# Nanobody variants against an SCP2 domain-containing protein

The nanobody covered a mostly helical surface of an SCP2 domain-containing protein from Nitrospirota. Alanines and larger nonpolar side chains made up much of this surface, alongside several polar and charged residues. All structures and binding effects described here were computed, and none was measured in a laboratory.

Target sequence: MHRRRYGSRATMTPPALKAFFQALPRALDRDAAEDLDAVYQFDLSGPQGGQYVVKIQDGACVVEEGRHPDPHVTLAMAGEDCMKVLNGQLSGPSVLMSGRLRITGDIGLAMQLKALFPTLT

Starting nanobody: QWQLVESGGGLVQAGGSLRLSCTASGFTSKNGTRGWYRQTAGNEREWVAFIFIGDFRSYADSVKGRFTISRDNAKNTVYLQMNSLKPEDTAVYYCAAFSDPGDKESWGQGTPVTVSS

Predicted starting complex, target first:
């Protein structure tokens, strides 16, 4: 009989951010994505974080884990803060105004995310 | 204080359906992220489904198309509708919530599901 080597609750990897990004292509507004060719890099720091690449091309969205060599825009924040946004405990404007979100590159593309994924507002 | 209570598990034949419920008591955010995980004997707990703000949903590949997560905020309850069940779905199912403050993930006691062939 095998036993768990550590407590499941405290050591469980919380995959919610991974699960969120995996499903993100299904939330794409294809009309808003028309004629868009964009590569978004998400750098989410800390133990609940990760690196995710969101590629939008020809009205489609593909998500990969890792780093893209030349993204059009990079969005960086603590993974914990990203989870608070997904929980409704922080808003997008709040994380931007407080300096919790750092945007590097094409800020216009970052501002388009709300239109591209309108159900996530 | 708050707690999560799972229910709805049981024994079912392959191809059957079950609906799991998870009610939060004393707990706060009606629109917060809620999830379902499962664990088989000797294995790590694996995620099954999440529901996020705006009722955006995500499913593990192994259950996509067969399971549906939903919620009733008036009852502070999330559901997992499990259709076309397979023996591989046999596990203890746990619901989870992400609470504030402290960002701690919280779990219920689990509800066992057995799918016989």
């Amino acid at each position: 009989m095998h036993r768990r080597r550590y407590g499941s609750r405290a050591t469980m990897t919380p995959p919610a951010l991974k699960a969120f990004f995996q499903a993100l292509p299904r939330a794409l507004d294809r009309d808003a994505a028309e004629d868009l060719d964009a590569v978004y890099q998400f750098d989410l720091s800390g133990p609940q974080g990760g690196q995710y690449v969101v590629k939008i091309q020809d009205g489609a969205c593909v998500v990969e884990e890792g780093r893209h060599p030349d993204p059009h825009v990079t969005l960086a924040m603590a993974g914990e803060d990203c989870m608070k946004v997904l929980n409704g405990q922080l808003s997008g404007p709040s994380v931007l105004m407080s300096g919790r979100l750092r945007i590097t590159g094409d800020i216009g593309l970052a501002m388009q995310l709300k239109a591209l994924f309108p159900t996530l507002t | 204080q708050w707690q999560l209570v799972e229910s709805g598990g049981g024994l079912v034949q392959a191809g059957g359906s079950l609906r799991l419920s998870c009610t939060a008591s004393g707990f706060t955010s009606k629109n917060g992220t809620r999830g379902w995980y499962r664990q088989t004997a000797g294995n790590e707990r694996e995620w099954v489904a999440f529901i996020f703000i705006g009722d955006f949903r995500s499913y593990a590949d192994s259950v996509k198309g067969r399971f549906t997560i939903s919620r009733d905020n008036a009852k502070n309850t999330v559901y997992l509708q499990m259709n076309s069940l397979k023996p591989e779905d046999t596990a203890v199912y746990y619901c989870a919530a992400f609470s504030d403050p402290g960002d701690k993930e919280s779990w219920g006691q689990g509800t066992p599901v057995t799918v016989s062939s």

Numbering is sequential along each chain and follows no antibody scheme. Residues belong to the binder unless identified as the target's. Each mutant was built on, and compared with, the best design so far, called the incumbent.

## 1. F56L and R57T

With F56L and R57T in CDR2, engagement with the target was predicted to be greatly enhanced. Leucine lay against target F20, A23, A27 and L120, as phenylalanine had. R57 had only grazed the target, whereas the T57 backbone hydrogen-bonded to target R26. The pose shifted, suggesting that smaller side chains let the loop settle differently, although neither replacement was isolated. This mutant became the incumbent.

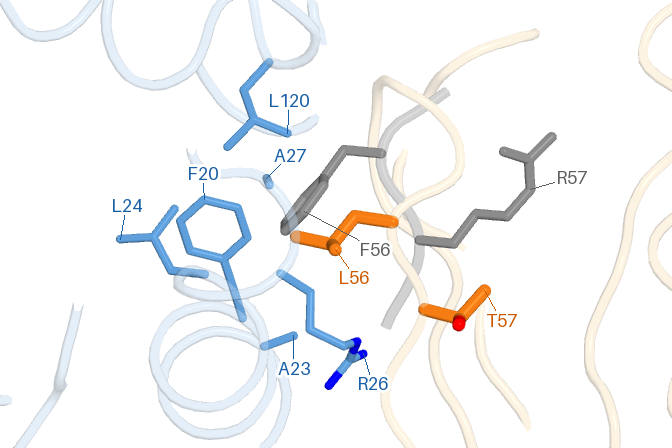
F56L and R57T near target F20, A23, R26 and L120, with old side chains gray, new ones orange and target residues blue. Each close-up shows one of several predicted models, with close polar atoms joined by dashes; the description keeps to bonds found in a majority of the models.

## 2. F50W and I53L

The F50W/I53L mutant was classed as lowering predicted affinity. F50 had spanned target M12, P15, A16 and A19, but tryptophan reached only target T13 and A16 in a shifted pose. Position 53 still touched target L120. The larger ring may have fitted this helix poorly. Neither replacement was kept.

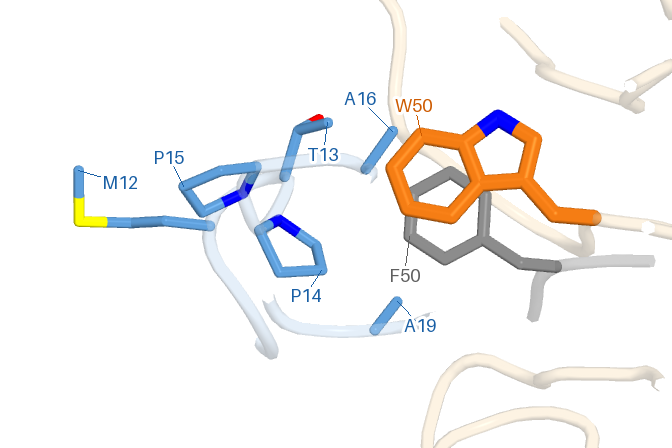
F50W near target M12, T13, P15, A16 and A19.

## 3. G54Q and E105Y

The G54Q/E105Y mutant was expected to bind much more weakly than the incumbent. Both original residues had made only marginal contact, while Q54 rested on target T119 and Y105 on target M12 and A16. These added contacts did not explain the decline, and the pair was dropped.

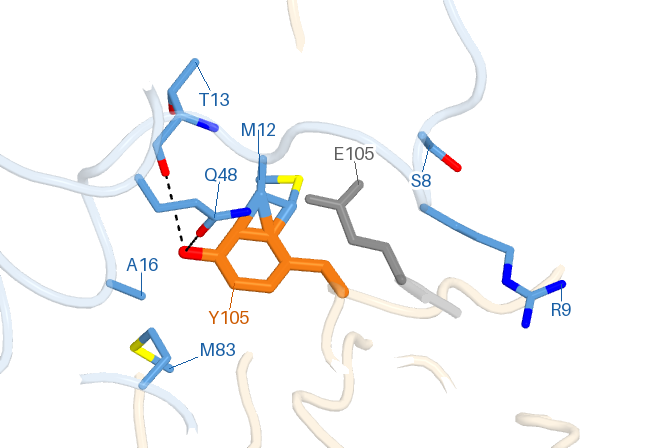
E105Y near target M12, T13 and A16.

## 4. G32N and S58I

Taking on G32N and S58I severely impaired modelled engagement. N32 found no stable partner. Isoleucine stayed against target A19 but, lacking a hydroxyl, lost serine's hydrogen bond to that residue's backbone. The binder moved, and both F50 and F52 left target A16, which may have contributed. The incumbent stood.

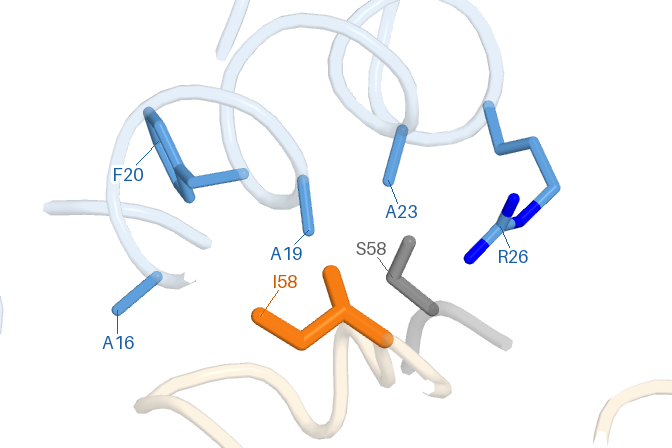
S58I near target A19, F20 and A23.

## 5. S29Y

The S29Y mutant, altered in CDR1, was computed to be affinity-enhancing. Serine had hydrogen-bonded to the backbone of target N87, whereas tyrosine lay across target G88 and Q89. Glycine leaves the backbone accessible to a flat ring, and this packing apparently outweighed the lost bond. S29Y was carried forward.

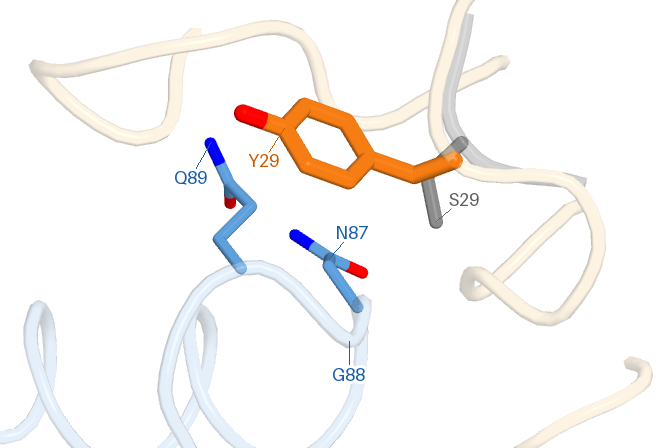
S29Y near target N87, G88 and Q89, with the old binder laid onto the new pose.

## 6. G32Q and F52S

With G32Q and F52S, much weaker binding was expected. G32 had scarcely met the target, but F52 had covered target A16, A19 and F20. The mutant had no reliable pose and was discarded. Losing the ring from that nonpolar patch was a plausible but unisolated cause.

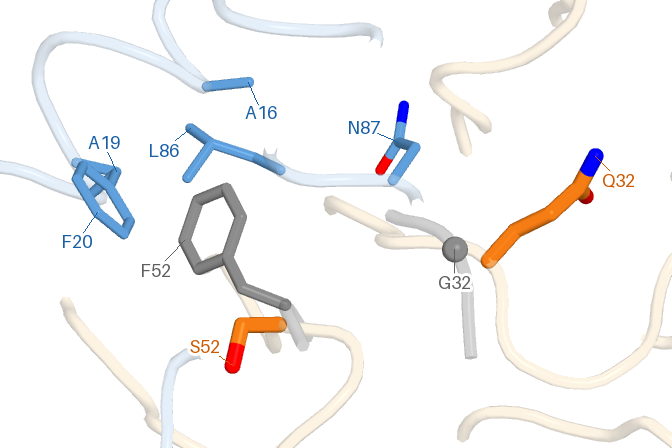
F52S and G32Q with target A16, A19, F20, L86 and N87.

## 7. F52L and S99D

Introducing F52L and S99D was predicted to impair engagement severely. The binder could not be placed with confidence, so its new contacts were unknown. Leucine is nonpolar but may have been a poor substitute for the broad ring over target A16, A19 and F20. S99 had been peripheral. The incumbent was retained.

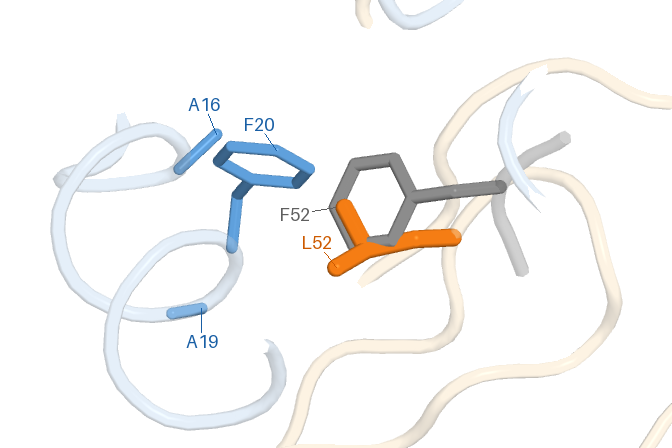
F52L with target A16, A19 and F20.

## 8. L56E and F98I

The L56E/F98I mutant was classed as sharply lowering predicted affinity. L56 had occupied the largely nonpolar site around target F20 and L120, and F98 had contacted target A16, M83 and N87. No dependable pose emerged. Burying a carboxylate, removing a ring or both could have been responsible, and neither replacement was kept.

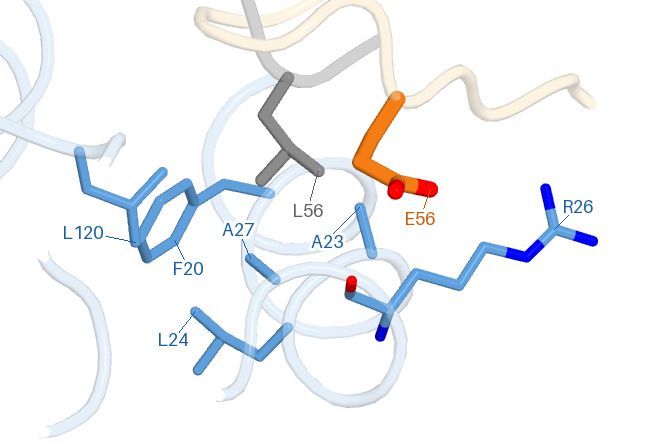
L56E with target F20, A23, A27 and L120.

## 9. T57P and S99D

The T57P/S99D mutant was expected to bind more weakly. Proline preserved the backbone hydrogen bond to target R26. D99 reached target N87, to which the F98 backbone now bonded, but T33 left target M83 and D100 lost its bond to target Q89. Proline's rigidity may have strained CDR2, although the contacts gave no clear cause. The mutant was set aside.

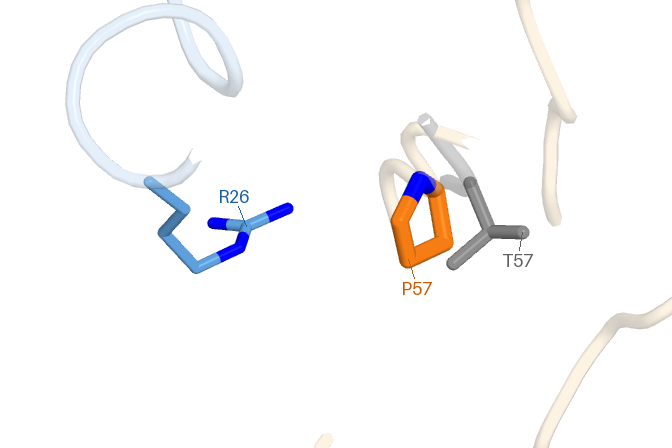
T57P beside target R26.

## 10. F52P and D103Y

With F52P and D103Y, modelled engagement was greatly impaired. Tyrosine removed a negative charge near target E80, but proline removed the ring covering target A16, A19 and F20 and may have distorted the backbone. Without a trustworthy pose, any benefit from relieving repulsion could not be assessed. The incumbent stood.

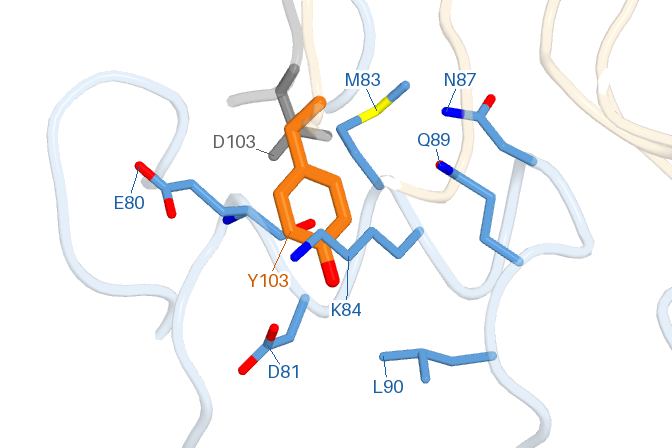
D103Y near target E80 and K84, with the mutant laid onto the earlier design's pose.

## 11. Y29S and G32T

The Y29S/G32T mutant was computed to be affinity-lowering. Serine gave up the packing on target G88 and Q89, while T32 merely brushed target N87 in a shifted pose. This agreed with the earlier benefit of tyrosine, though G32T may have contributed. Both replacements were dropped.

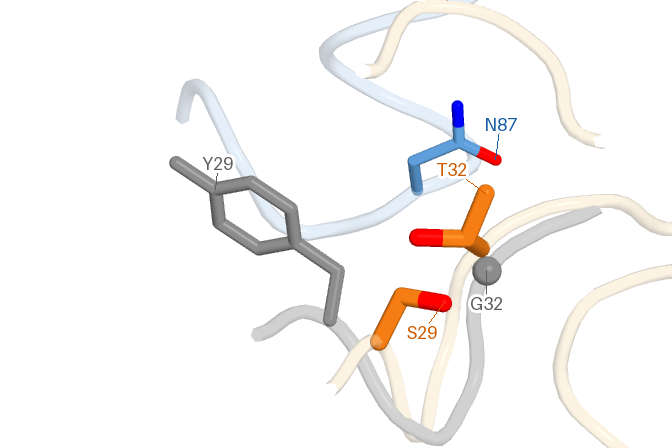
Y29S and G32T near target N87, with the old binder laid onto the new pose.

## 12. I53A and S99D

The I53A/S99D mutant was expected to bind more tightly than the incumbent. Alanine still reached target L120. Where serine had only grazed target Q89, D99 sat against target N87 and Q89, and the F98 backbone gained a hydrogen bond to target N87. S58 and D100 each lost a hydrogen bond to the target. Aspartate may have suited these polar amides, but it had also appeared in losing mutants, so credit belonged to the pair. Both were carried forward.

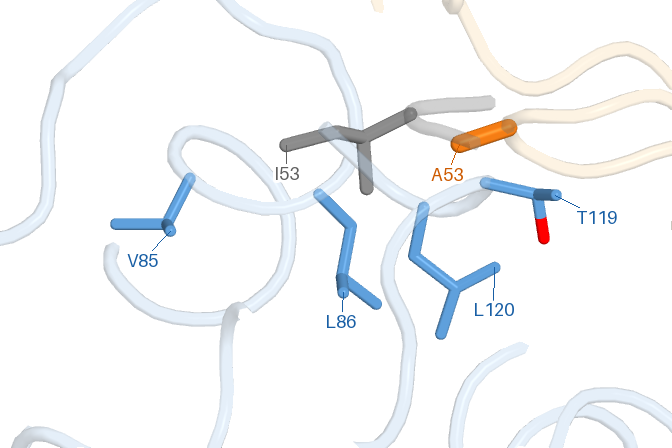
I53A near target L86, T119 and L120.

## 13. Y29F and A53V

Adopting Y29F and A53V was predicted to impair engagement. Valine touched target L120 as alanine had, but phenylalanine lost steady contact with target G88 and Q89. The tyrosine hydroxyl may have helped position the ring, although valine's extra bulk could also have mattered. Neither was kept.

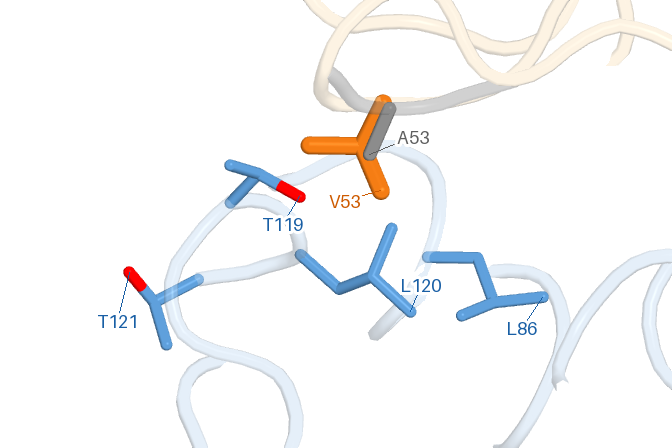
A53V near target L86, T119 and L120.

## 14. L56F and A97R

The L56F/A97R mutant was classed as strongly lowering predicted affinity. Phenylalanine retained target F20, A23 and A27 but lost target R26 and L120, and R97 had no lasting contact. As the pose shifted, Y37 lost its packing and hydrogen bond with target M12. Either larger side chain could have displaced the binder. The incumbent remained.

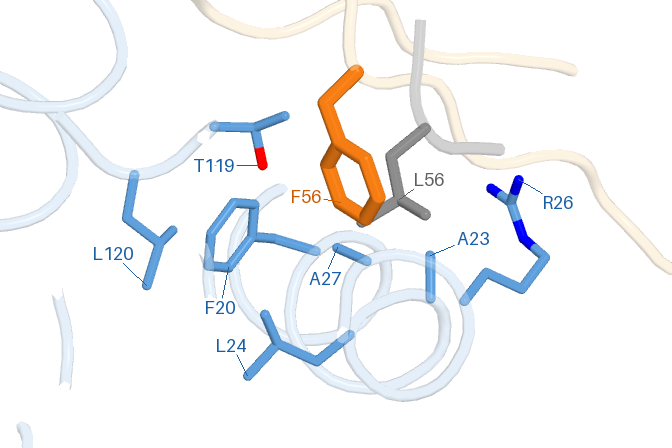
L56F near target F20, A23, A27 and L120.

## 15. Y29N

The Y29N mutant was expected to bind more weakly. Asparagine exchanged the packing on target G88 and Q89 for a hydrogen bond to the backbone of target N87, and A53 left target L120. As with serine, that bond seemed worth less than tyrosine's packing. Y29 was retained.

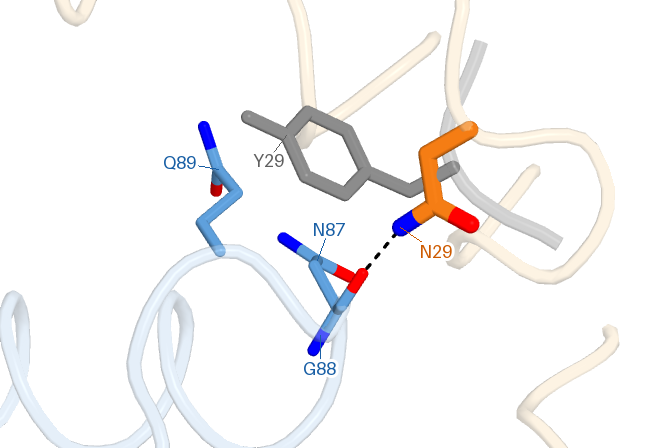
Y29N near target N87, G88 and Q89.

## 16. Y29L

With Y29L, modelled engagement was impaired. Leucine did not maintain contact with target G88 and Q89, suggesting that hydrophobicity alone was insufficient at this loop. S58 regained its bond to the backbone of target A19 without offsetting the loss. The replacement was rejected.

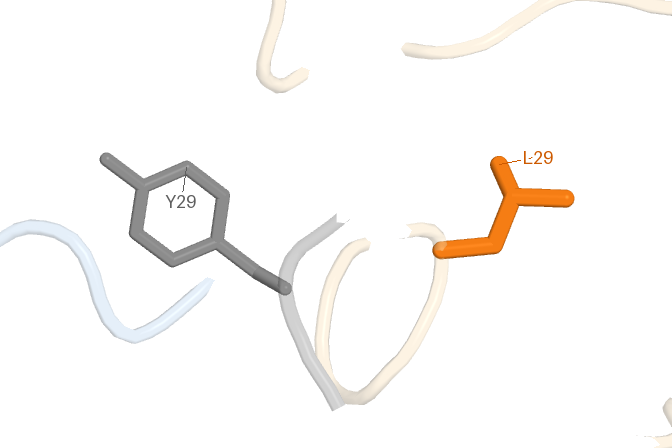
Y29L, with the old binder laid onto the new pose and no target residue near enough to draw.

## 17. G54S and S106Y

The G54S/S106Y mutant was computed to be strongly affinity-lowering. Both positions had been marginal, but S54 now met target L120 and Y106 met target R4. The shifted binder gained contacts with target L86, while Y29 left target G88, A53 left target L120 and Y37 lost its bond to target M12. The new contacts apparently displaced more useful ones, and the pair was dropped.

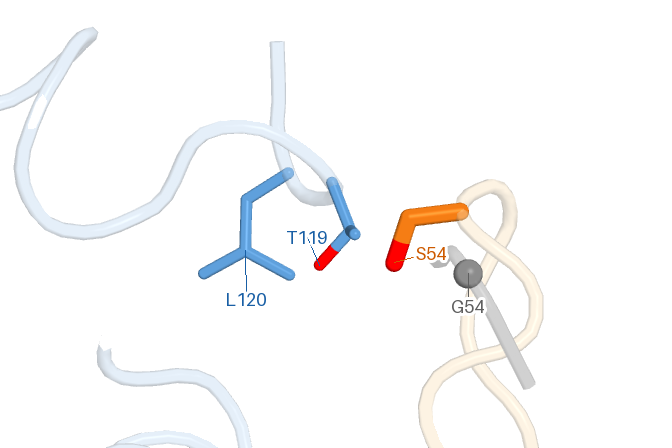
G54S near target T119 and L120.

## The resulting design and the target's preferences

The best design was mutant 12, which carried S29Y, I53A, F56L, R57T and S99D. It ranked far above the start in predicted binding, with a confidently modelled interface.

Final nanobody: QWQLVESGGGLVQAGGSLRLSCTASGFTYKNGTRGWYRQTAGNEREWVAFIFAGDLTSYADSVKGRFTISRDNAKNTVYLQMNSLKPEDTAVYYCAAFDDPGDKESWGQGTPVTVSS

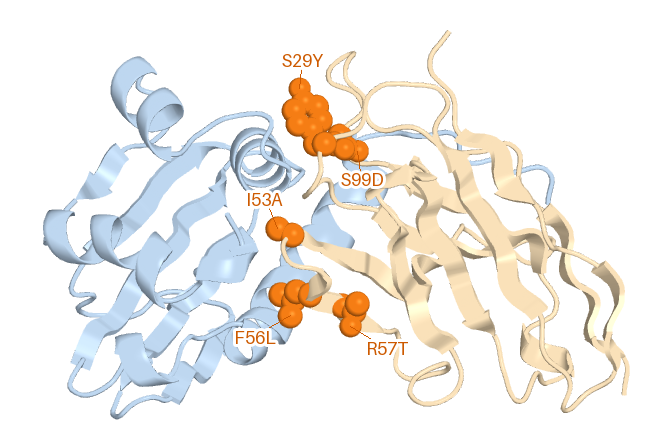
The final complex, with the target pale blue, the binder pale orange and side chains that differ from the start as orange spheres.

The predictions favored aromatic side chains at W47, F50, F52 and F98 over the target helix spanning M12 to F20, with framework Y37 and W107 on target M12. They favored leucine at 56 and, together with D99, alanine at 53, both nonpolar side chains meeting target L120. Polar contacts completed the interface: T33 and the F98 backbone bonded to target N87, the T57 backbone to target R26 and E105 to target T13, while D103 formed a salt bridge with target K84. The best-isolated preference was tyrosine at 29, against target G88 and Q89.

The predictions disfavored replacing F52, enlarging F50, G32 or G54, and placing glutamate or phenylalanine at 56, although all of this evidence came from paired replacements. Added contacts alone did not ensure better predicted binding.